# Mutational variants of a minibinder against FliT

The target is the flagellar protein FliT from Pectobacterium atrosepticum.

Target sequence: MVSPHRLLKDYQQLLSLSQKILHLAISGQWDTLVEQEIVYVQSVEGLVNTPIPDEIDSVMRLHLRQILQEVMDNEAKVKQLLQKRMDELSSLMGQSLKQKSINATYSEFAGQRRLLDDPLPDETRS

Starting binder sequence: SVKRETETILNIRKVAVREVPGPGGPVKVWPSGLLPILLLKLPGPGETEARKATEKAIEEGVEEVKEQEKENEKPAKMAEAL

Here is the predicted structure of the unmutated complex.
């Protein structure tokens, strides 16, 4: 069984992780966020699998519930920021794919592979 | 690059969700879909109403990941095509 002091420390560490992840999302540091997200997920799983001692008084229980609510609120904000960025990236990729298709068409028309500069194998010209 | 950043964001969504047992078999949730389990173990004033809201939040979390996975399909195909 974990002590109430240790339990509070673990919840506070989870809150700190959630705040750091939200900060990384706000600042667009997605590569660093991947690393912190893995630690965050592991921390949540650890808490879910940790029994809560019966001797935790009502003041401590309220405090732990407030921490959990803030963690959930932070994650909701991260999800919103991820979706917003995905929408922006989808628009940009649509433009890039359209340009790629246009370029491929031009290359086909121009015969740009320089077939005349690539000597035909003797077996094909003869 | 747009392709690399898209792959990073898809990877974030992939590493964030966990598969857990559900009544109809395994379901996927964000960590916030698991945290209401802890809220049920930390009862306080208004416990009955808080319990109902927590159970509803868990169900909504499962549906959220299902919708997110559908939303990932198009960007993933676009990034692959680049």
């Amino acid at each position: 069984m974990v002590s109430p002091h240790r339990l509070l420390k673990d919840y506070q560490q989870l809150l700190s992780l959630s705040q750091k992840i939200l900060h990384l999302a706000i600042s667009g540091q997605w590569d660093t966020l991947v690393e912190q997200e893995i630690v965050y997920v592991q921390s949540v799983e650890g808490l879910v699998n940790t029994p809560i001692p019966d001797e935790i008084d009502s003041v401590m229980r309220l405090h732990l519930r407030q921490i959990l609510q803030e963690v959930m609120d932070n994650e909701a904000k991260v999800k919103q920021l991820l979706q917003k960025r995905m929408d922006e990236l989808s628009s940009l990729m649509g433009q890039s794919l359209k340009q790629k298709s246009i370029n491929a068409t031009y290359s086909e028309f121009a015969g740009q592979r320089r077939l005349l500069d690539d000597p035909l194998p003797d077996e094909t010209r003869s | 690059s747009v392709k690399r950043e898209t792959e990073t964001i898809l990877n974030i969504r992939k590493v964030a969700v966990r598969e857990v047992p559900g009544p109809g078999g395994p379901v996927k949730v964000w960590p916030s879909g698991l945290l209401p389990i802890l809220l049920l173990k930390l009862p306080g004033p208004g416990e009955t109403e808080a319990r109902k809201a927590t159970e509803k939040a868990i169900e909504e979390g499962v549906e959220e990941v299902k919708e997110q996975e559908k939303e990932n399909e198009k960007p993933a195909k676009m990034a692959e095509a680049l």

All structures and changes in binding described here are computed, and none has been confirmed by measurement.

## 1. L38Y

When L38Y is introduced into the starting design, predicted binding improves. In binder helix 2, L38 rests against target L47, V48 and L68, whereas the tyrosine holds no persistent contact. Binder L35 now reaches target L68, and binder P36 reaches target L47 and I52, so the benefit may be indirect. This variant becomes the working design.

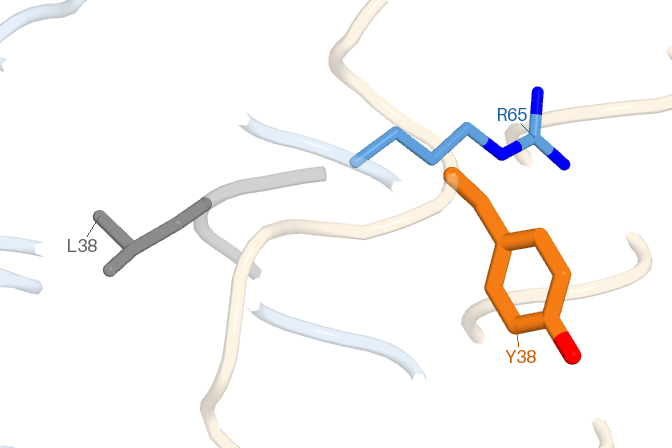
L38Y near target R65, with the previous binder overlaid on the new pose (old side chain gray, new orange, target residues blue). Here and below, any dashes link polar atoms that lie close in one sampled model; only those that persist from model to model count as bonds in the text.

## 2. I9L+R13N+W30S+S32Y

In this model, I9L+R13N+W30S+S32Y appears to leave the binder far worse at binding than the working design. I9L preserves its hydrophobic contacts, but R13N removes a hydrogen bond to target Q83, and W30S removes loop packing against target E75, K79 and L82. S32Y trades hydrogen bonds to target E75 for one to E37. Any of these losses could contribute.

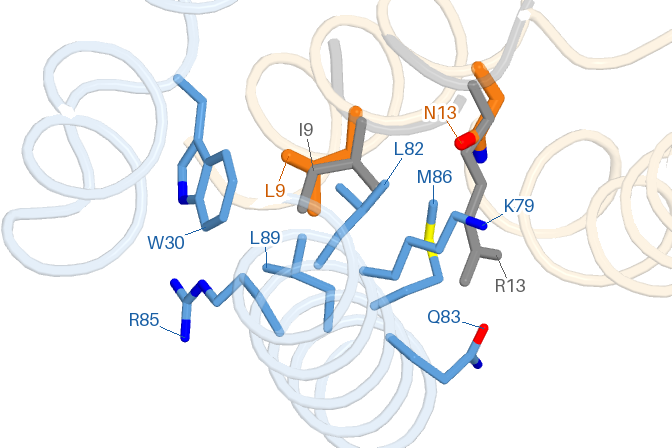
I9L and R13N with target W30, L82, Q83, M86 and L89.

## 3. V2L+I9V+P36V+L82A

Predicted binding by V2L+I9V+P36V+L82A trails that of the working design. In helix 1, V2L loses target L89, while I9V gains it but loses target W30 and R85. P36V exchanges target L47, I52 and L68 for M72, and the C-terminal L82A releases target L97. Thinner hydrophobic packing is a plausible cause.

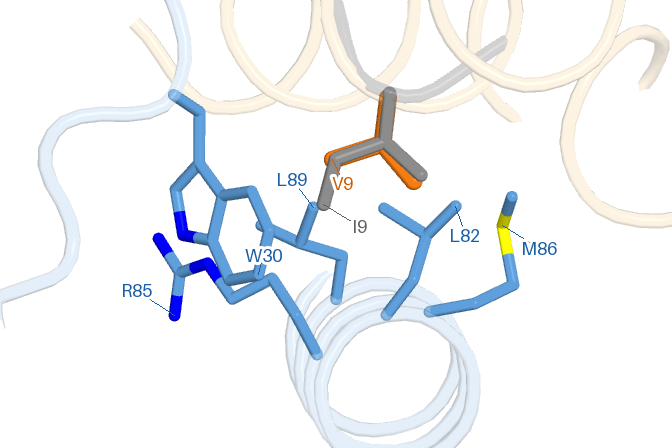
I9V with target W30, L82, R85, M86 and L89.

## 4. P31V+S32Y+E63K+N72D

P31V+S32Y+E63K+N72D is predicted to render the binder far less potent than the working design. At the start of helix 2, P31V adds target V41, and S32Y again forfeits the hydrogen bonds to target E75. E63K and N72D alter helix 3 positions with little or no target contact, making the helix 2 pair the likelier cause.

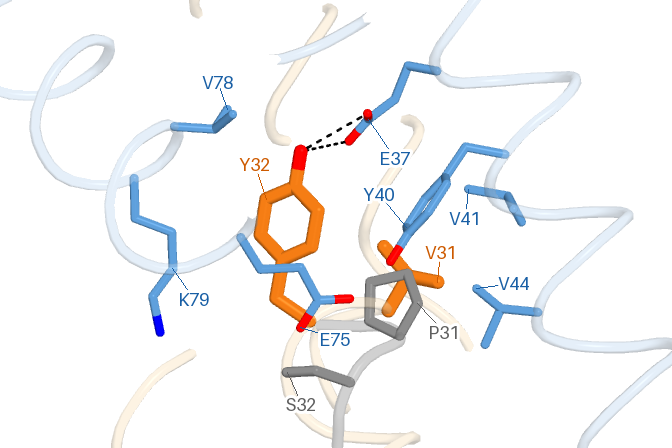
S32Y and P31V with target E37, Y40, V41, V44 and E75.

## 5. V2I+R13N+W30S+P75I

When V2I+R13N+W30S+P75I is introduced into the working design, modelled binding weakens. V2I loses target L89, and the shorter side chain of R13N no longer bonds to target Q83. W30S replaces aromatic packing with a hydrogen bond to target K79, while P75I adds target S90 from helix 3. The new contacts apparently do not offset the losses.

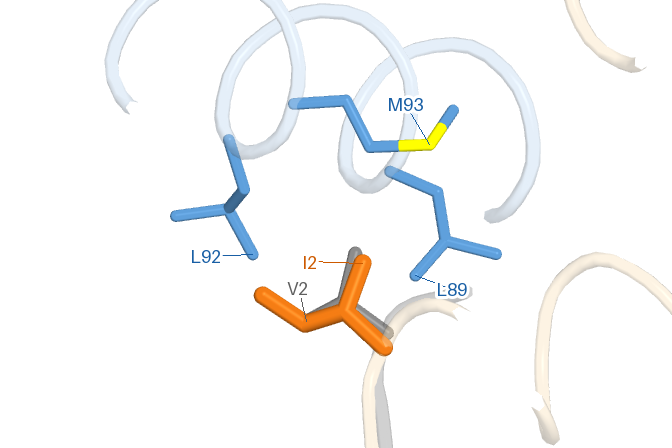
V2I with target L89, L92 and M93.

## 6. V15I+P31A+S32Y

In this model, V15I+P31A+S32Y appears to bind much more weakly than the working design. V15I retains target E37 and I38, while P31A exchanges target Y40 and V44 for V41. S32Y once more bonds to target E37 instead of E75. All three S32Y variants fare very poorly, suggesting that this site suits a small polar residue, although none isolates the mutation.

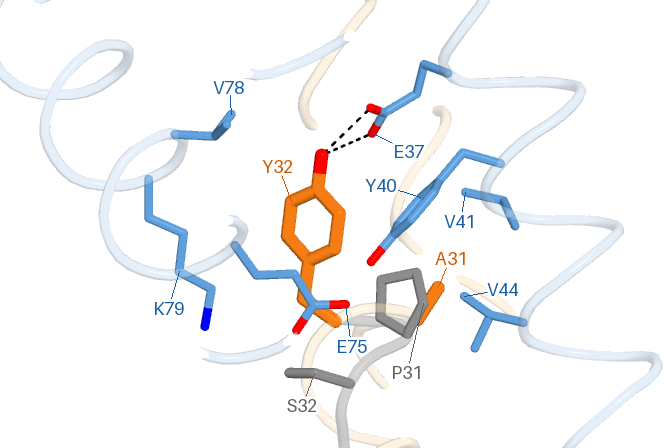
S32Y and P31A with target E37, Y40, V41, V44 and E75.

## 7. T6W+I12Y+P75M+A79M

Computed binding by T6W+I12Y+P75M+A79M falls far behind that of the working design. T6W loosens contact with target M93, and I12Y gains a hydrogen bond to target E37 but loses target W30. Both new methionines in helix 3 meet target M93. Binder V2 and E5 also shed contacts, so the bulky aromatics may unseat helix 1.

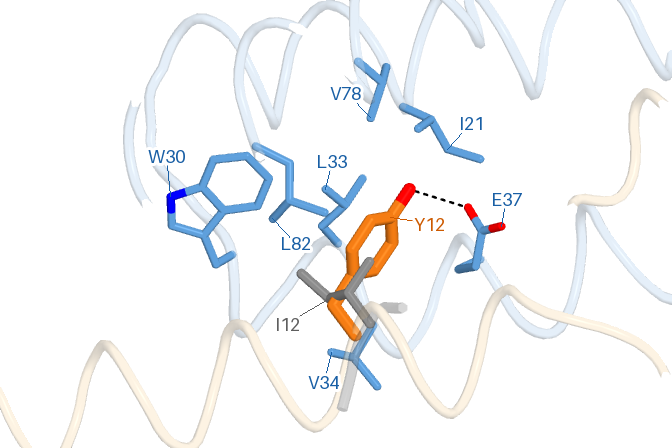
I12Y with target W30, L33, V34, E37, V78 and L82.

## 8. V2F+V15F+P31M+A79I

V2F+V15F+P31M+A79I is expected to make the binder far less potent than the working design. All four side chains grow, including those that faced target L89, L92 and M93 (binder V2) and target E37 and I38 (binder V15). The variant cannot be placed reliably on the target, so contacts cannot explain the result.

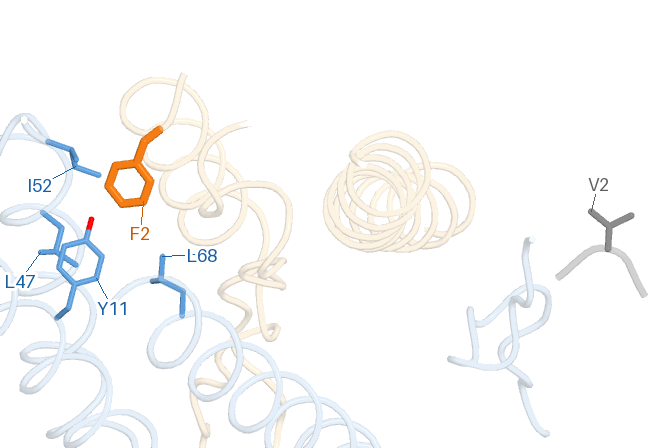
V2F with target Y11, L47, I52 and L68, the previous binder overlaid on the new pose.

## 9. V2I+R13N+A16R+P31V

When V2I+R13N+A16R+P31V enters the working design, predicted binding drops sharply. A16R forms salt bridges from helix 1 to target E37 and E75. However, V2I loses target L89, R13N loses target Q83, and P31V loses target Y40. The favorable charge pairing may be masked by these accompanying mutations.

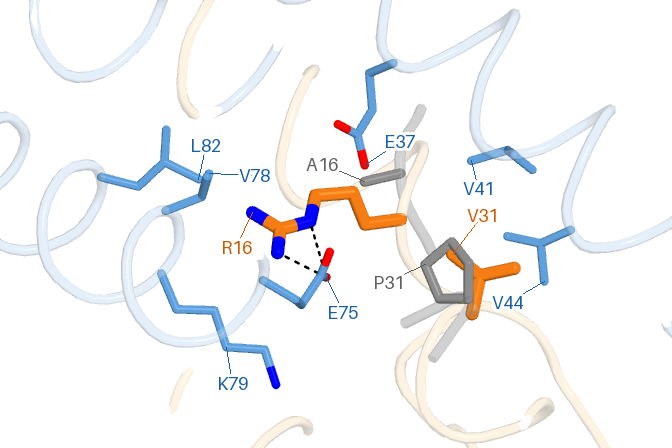
P31V and A16R with target E37, V41, V44 and E75.

## 10. N11R

In this model, N11R appears to leave binding no better or worse than in the working design. The asparagine in helix 1 only grazes target V34. The longer arginine lies against it but finds no charged partner, which may explain the lack of effect. The working design is unchanged.

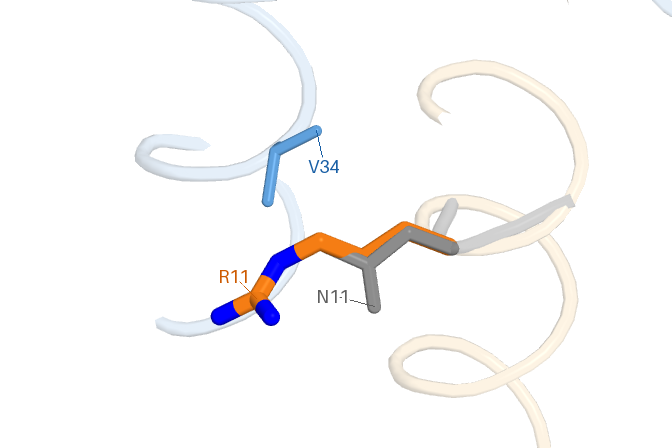
N11R with target V34.

## 11. V15I

Predicted binding by V15I trails that of the working design. The isoleucine keeps target E37 and I38 and adds V34, but packing is lost between binder T8 and target D31, and between binder R18 and target E45. The extra methyl group may improve local contact at the expense of fit elsewhere.

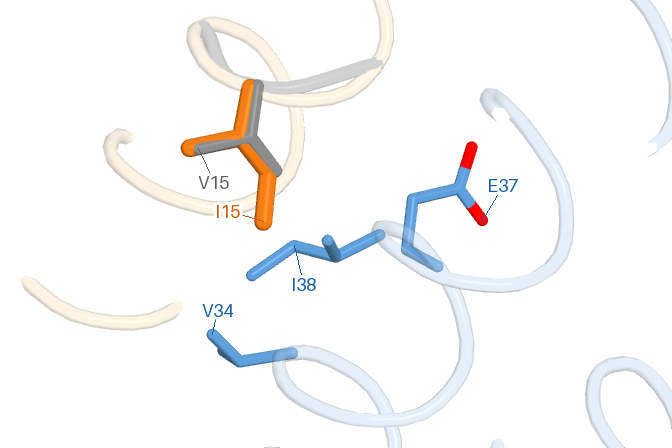
V15I with target V34, E37 and I38.

## 12. N11R+V15I+W30S+P36L

N11R+V15I+W30S+P36L is predicted to render the binder more potent than the working design. W30S replaces loop packing with hydrogen bonds to target E75 and K79, and P36L shifts from target L47, I52 and L68 to M72. N11R and V15I keep their previous partners. Neither helps alone, so the gain probably involves W30S, P36L or the combination. All four mutations are carried forward.

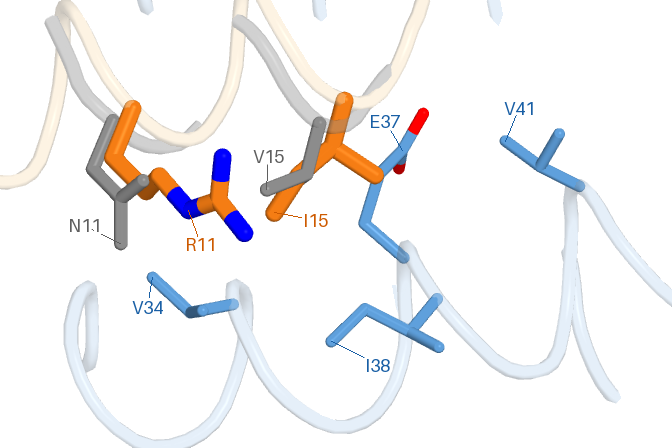
V15I and N11R with target V34, E37, I38 and V41.

## 13. Y38L

When Y38L is introduced into the new working design, modelled binding weakens greatly. In this background, binder Y38 hydrogen-bonds to target Y11 and contacts target L47, V48, I52 and L68. Leucine keeps most of that packing but loses the bond and target I52, and binder S30 loses both its hydrogen bonds. The tyrosine's reach and hydroxyl appear to matter here.

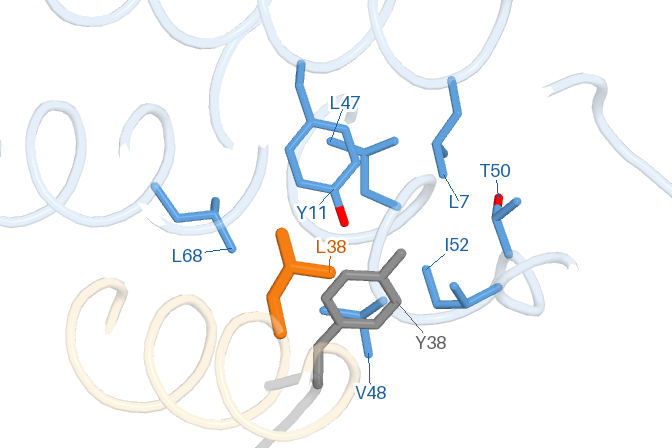
Y38L with target Y11, L47, V48, I52 and L68.

## 14. P31L

In this model, P31L appears to leave the binder far worse at binding than the working design. Leucine retains target Y40, V44 and E75 and adds V41, yet neighboring binder S30 loses its bonds to target E75 and K79. Proline's rigid ring may shape the start of helix 2, consistent with the poor results of variants carrying valine, alanine or methionine here.

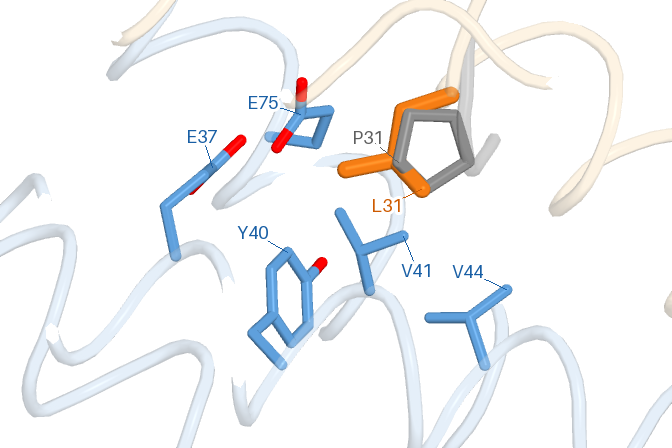
P31L with target E37, Y40, V41, V44 and E75.

## 15. A16R+Y38L+K41Q+P75I

Computed binding by A16R+Y38L+K41Q+P75I resembles that of the working design, which is retained. Y38L again removes the hydrogen bond to target Y11. Meanwhile, A16R forms salt bridges with target E37 and E75, K41Q bonds to the backbone of target V48, and P75I adds target S90. Together these gains seem to repay the cost of Y38L.

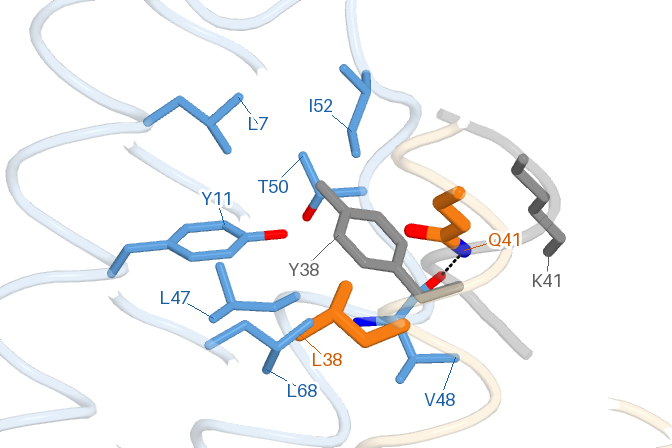
Y38L and K41Q with target Y11, L47, V48, I52 and L68.

## 16. A16R+Y38L+P43L

A16R+Y38L+P43L is predicted to make the binder more potent than the working design. Where alanine only touched target E37, binder R16 pairs with target E37 and E75 and lies along target L82. Y38L gives up the bond to target Y11, and the loop mutation P43L loses a backbone hydrogen bond to target R61. The salt bridges are the likeliest benefit, although no variant isolates A16R. All three mutations join the working design.

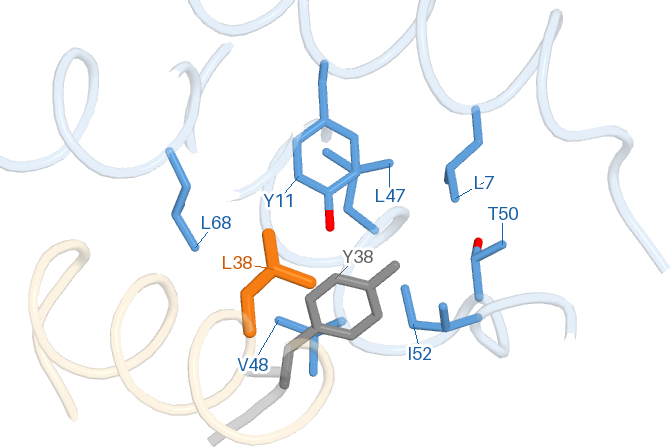
Y38L with target L7, Y11, L47, V48 and L68.

## 17. I9R+P31N+L35M+L43E

When I9R+P31N+L35M+L43E is introduced into the working design, predicted binding is greatly weakened. I9R puts a positive charge in a largely hydrophobic site beside target R85, probably causing repulsion. P31N bonds to target E75 but removes the proline, and L35M loses target V71. Binder position 43 only brushes target R65, before and after.

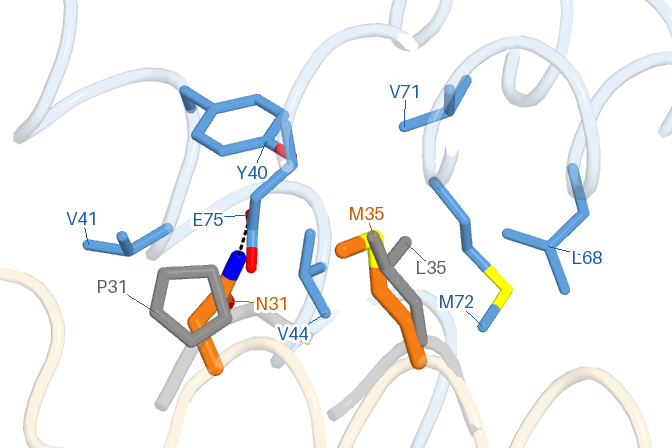
L35M and P31N with target V41, V44, L68, V71, M72 and E75.

## 18. T6Y+I9M+L35W

In this model, T6Y+I9M+L35W appears to bind less well than the working design. T6Y adds target L89, I9M keeps the same partners, and L35W reaches target L14 and bonds to target Y40 while losing E75. Binder E5 loses its hold on target W30, suggesting that the larger side chains disturb the seating of helix 1.

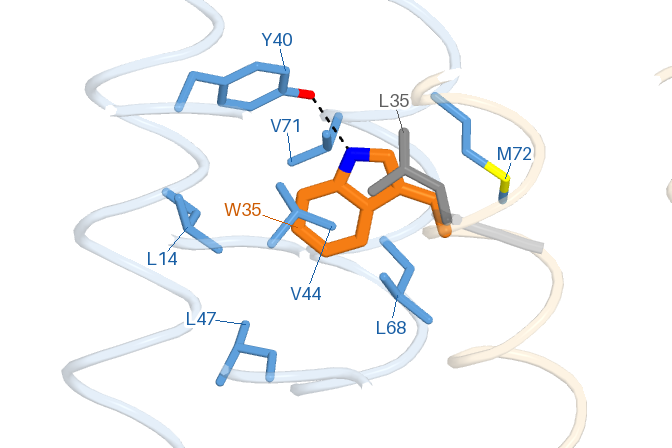
L35W with target L14, Y40, V44, L68, V71 and M72.

## Final design and target preferences

The best design is variant 16, which differs from the start by N11R+V15I+A16R+W30S+P36L+P43L. It is predicted to bind far better than the starting design, and its interface is modelled with confidence.

Final sequence: SVKRETETILRIRKIRVREVPGPGGPVKVSPSGLLLILLLKLLGPGETEARKATEKAIEEGVEEVKEQEKENEKPAKMAEAL

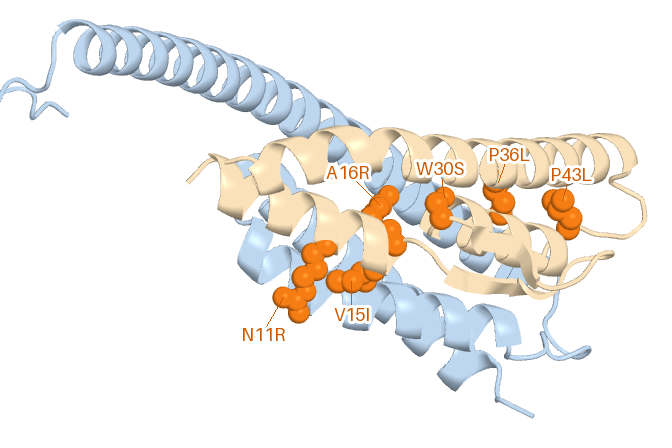
The final complex, with the target pale blue, the binder pale orange and side chains that differ from the start as orange spheres.

The predictions favor two hydrophobic contact areas supported by charge pairs. In helix 1, binder I9 and I12 cover the target patch around W30, L82 and M86. In helix 2, binder L34, L35, L38, L39 and L42 cover the patch around target V44, L47, I52 and L68. Binder M78 and L82 extend the packing to target M93 and L97. Arginines at binder positions 4, 16 and 18 complement target D31, E37, E75 and E45, and binder R13 bonds to target Q83. Binder position 38 depends on context: tyrosine is preferred in single-mutation comparisons, but leucine serves alongside A16R+P43L.

The predictions also favor keeping binder P31 and, with less direct support, S32. Combined variants argue against a positive charge at position 9, a shorter residue at position 13 and bulky aromatics along helix 1.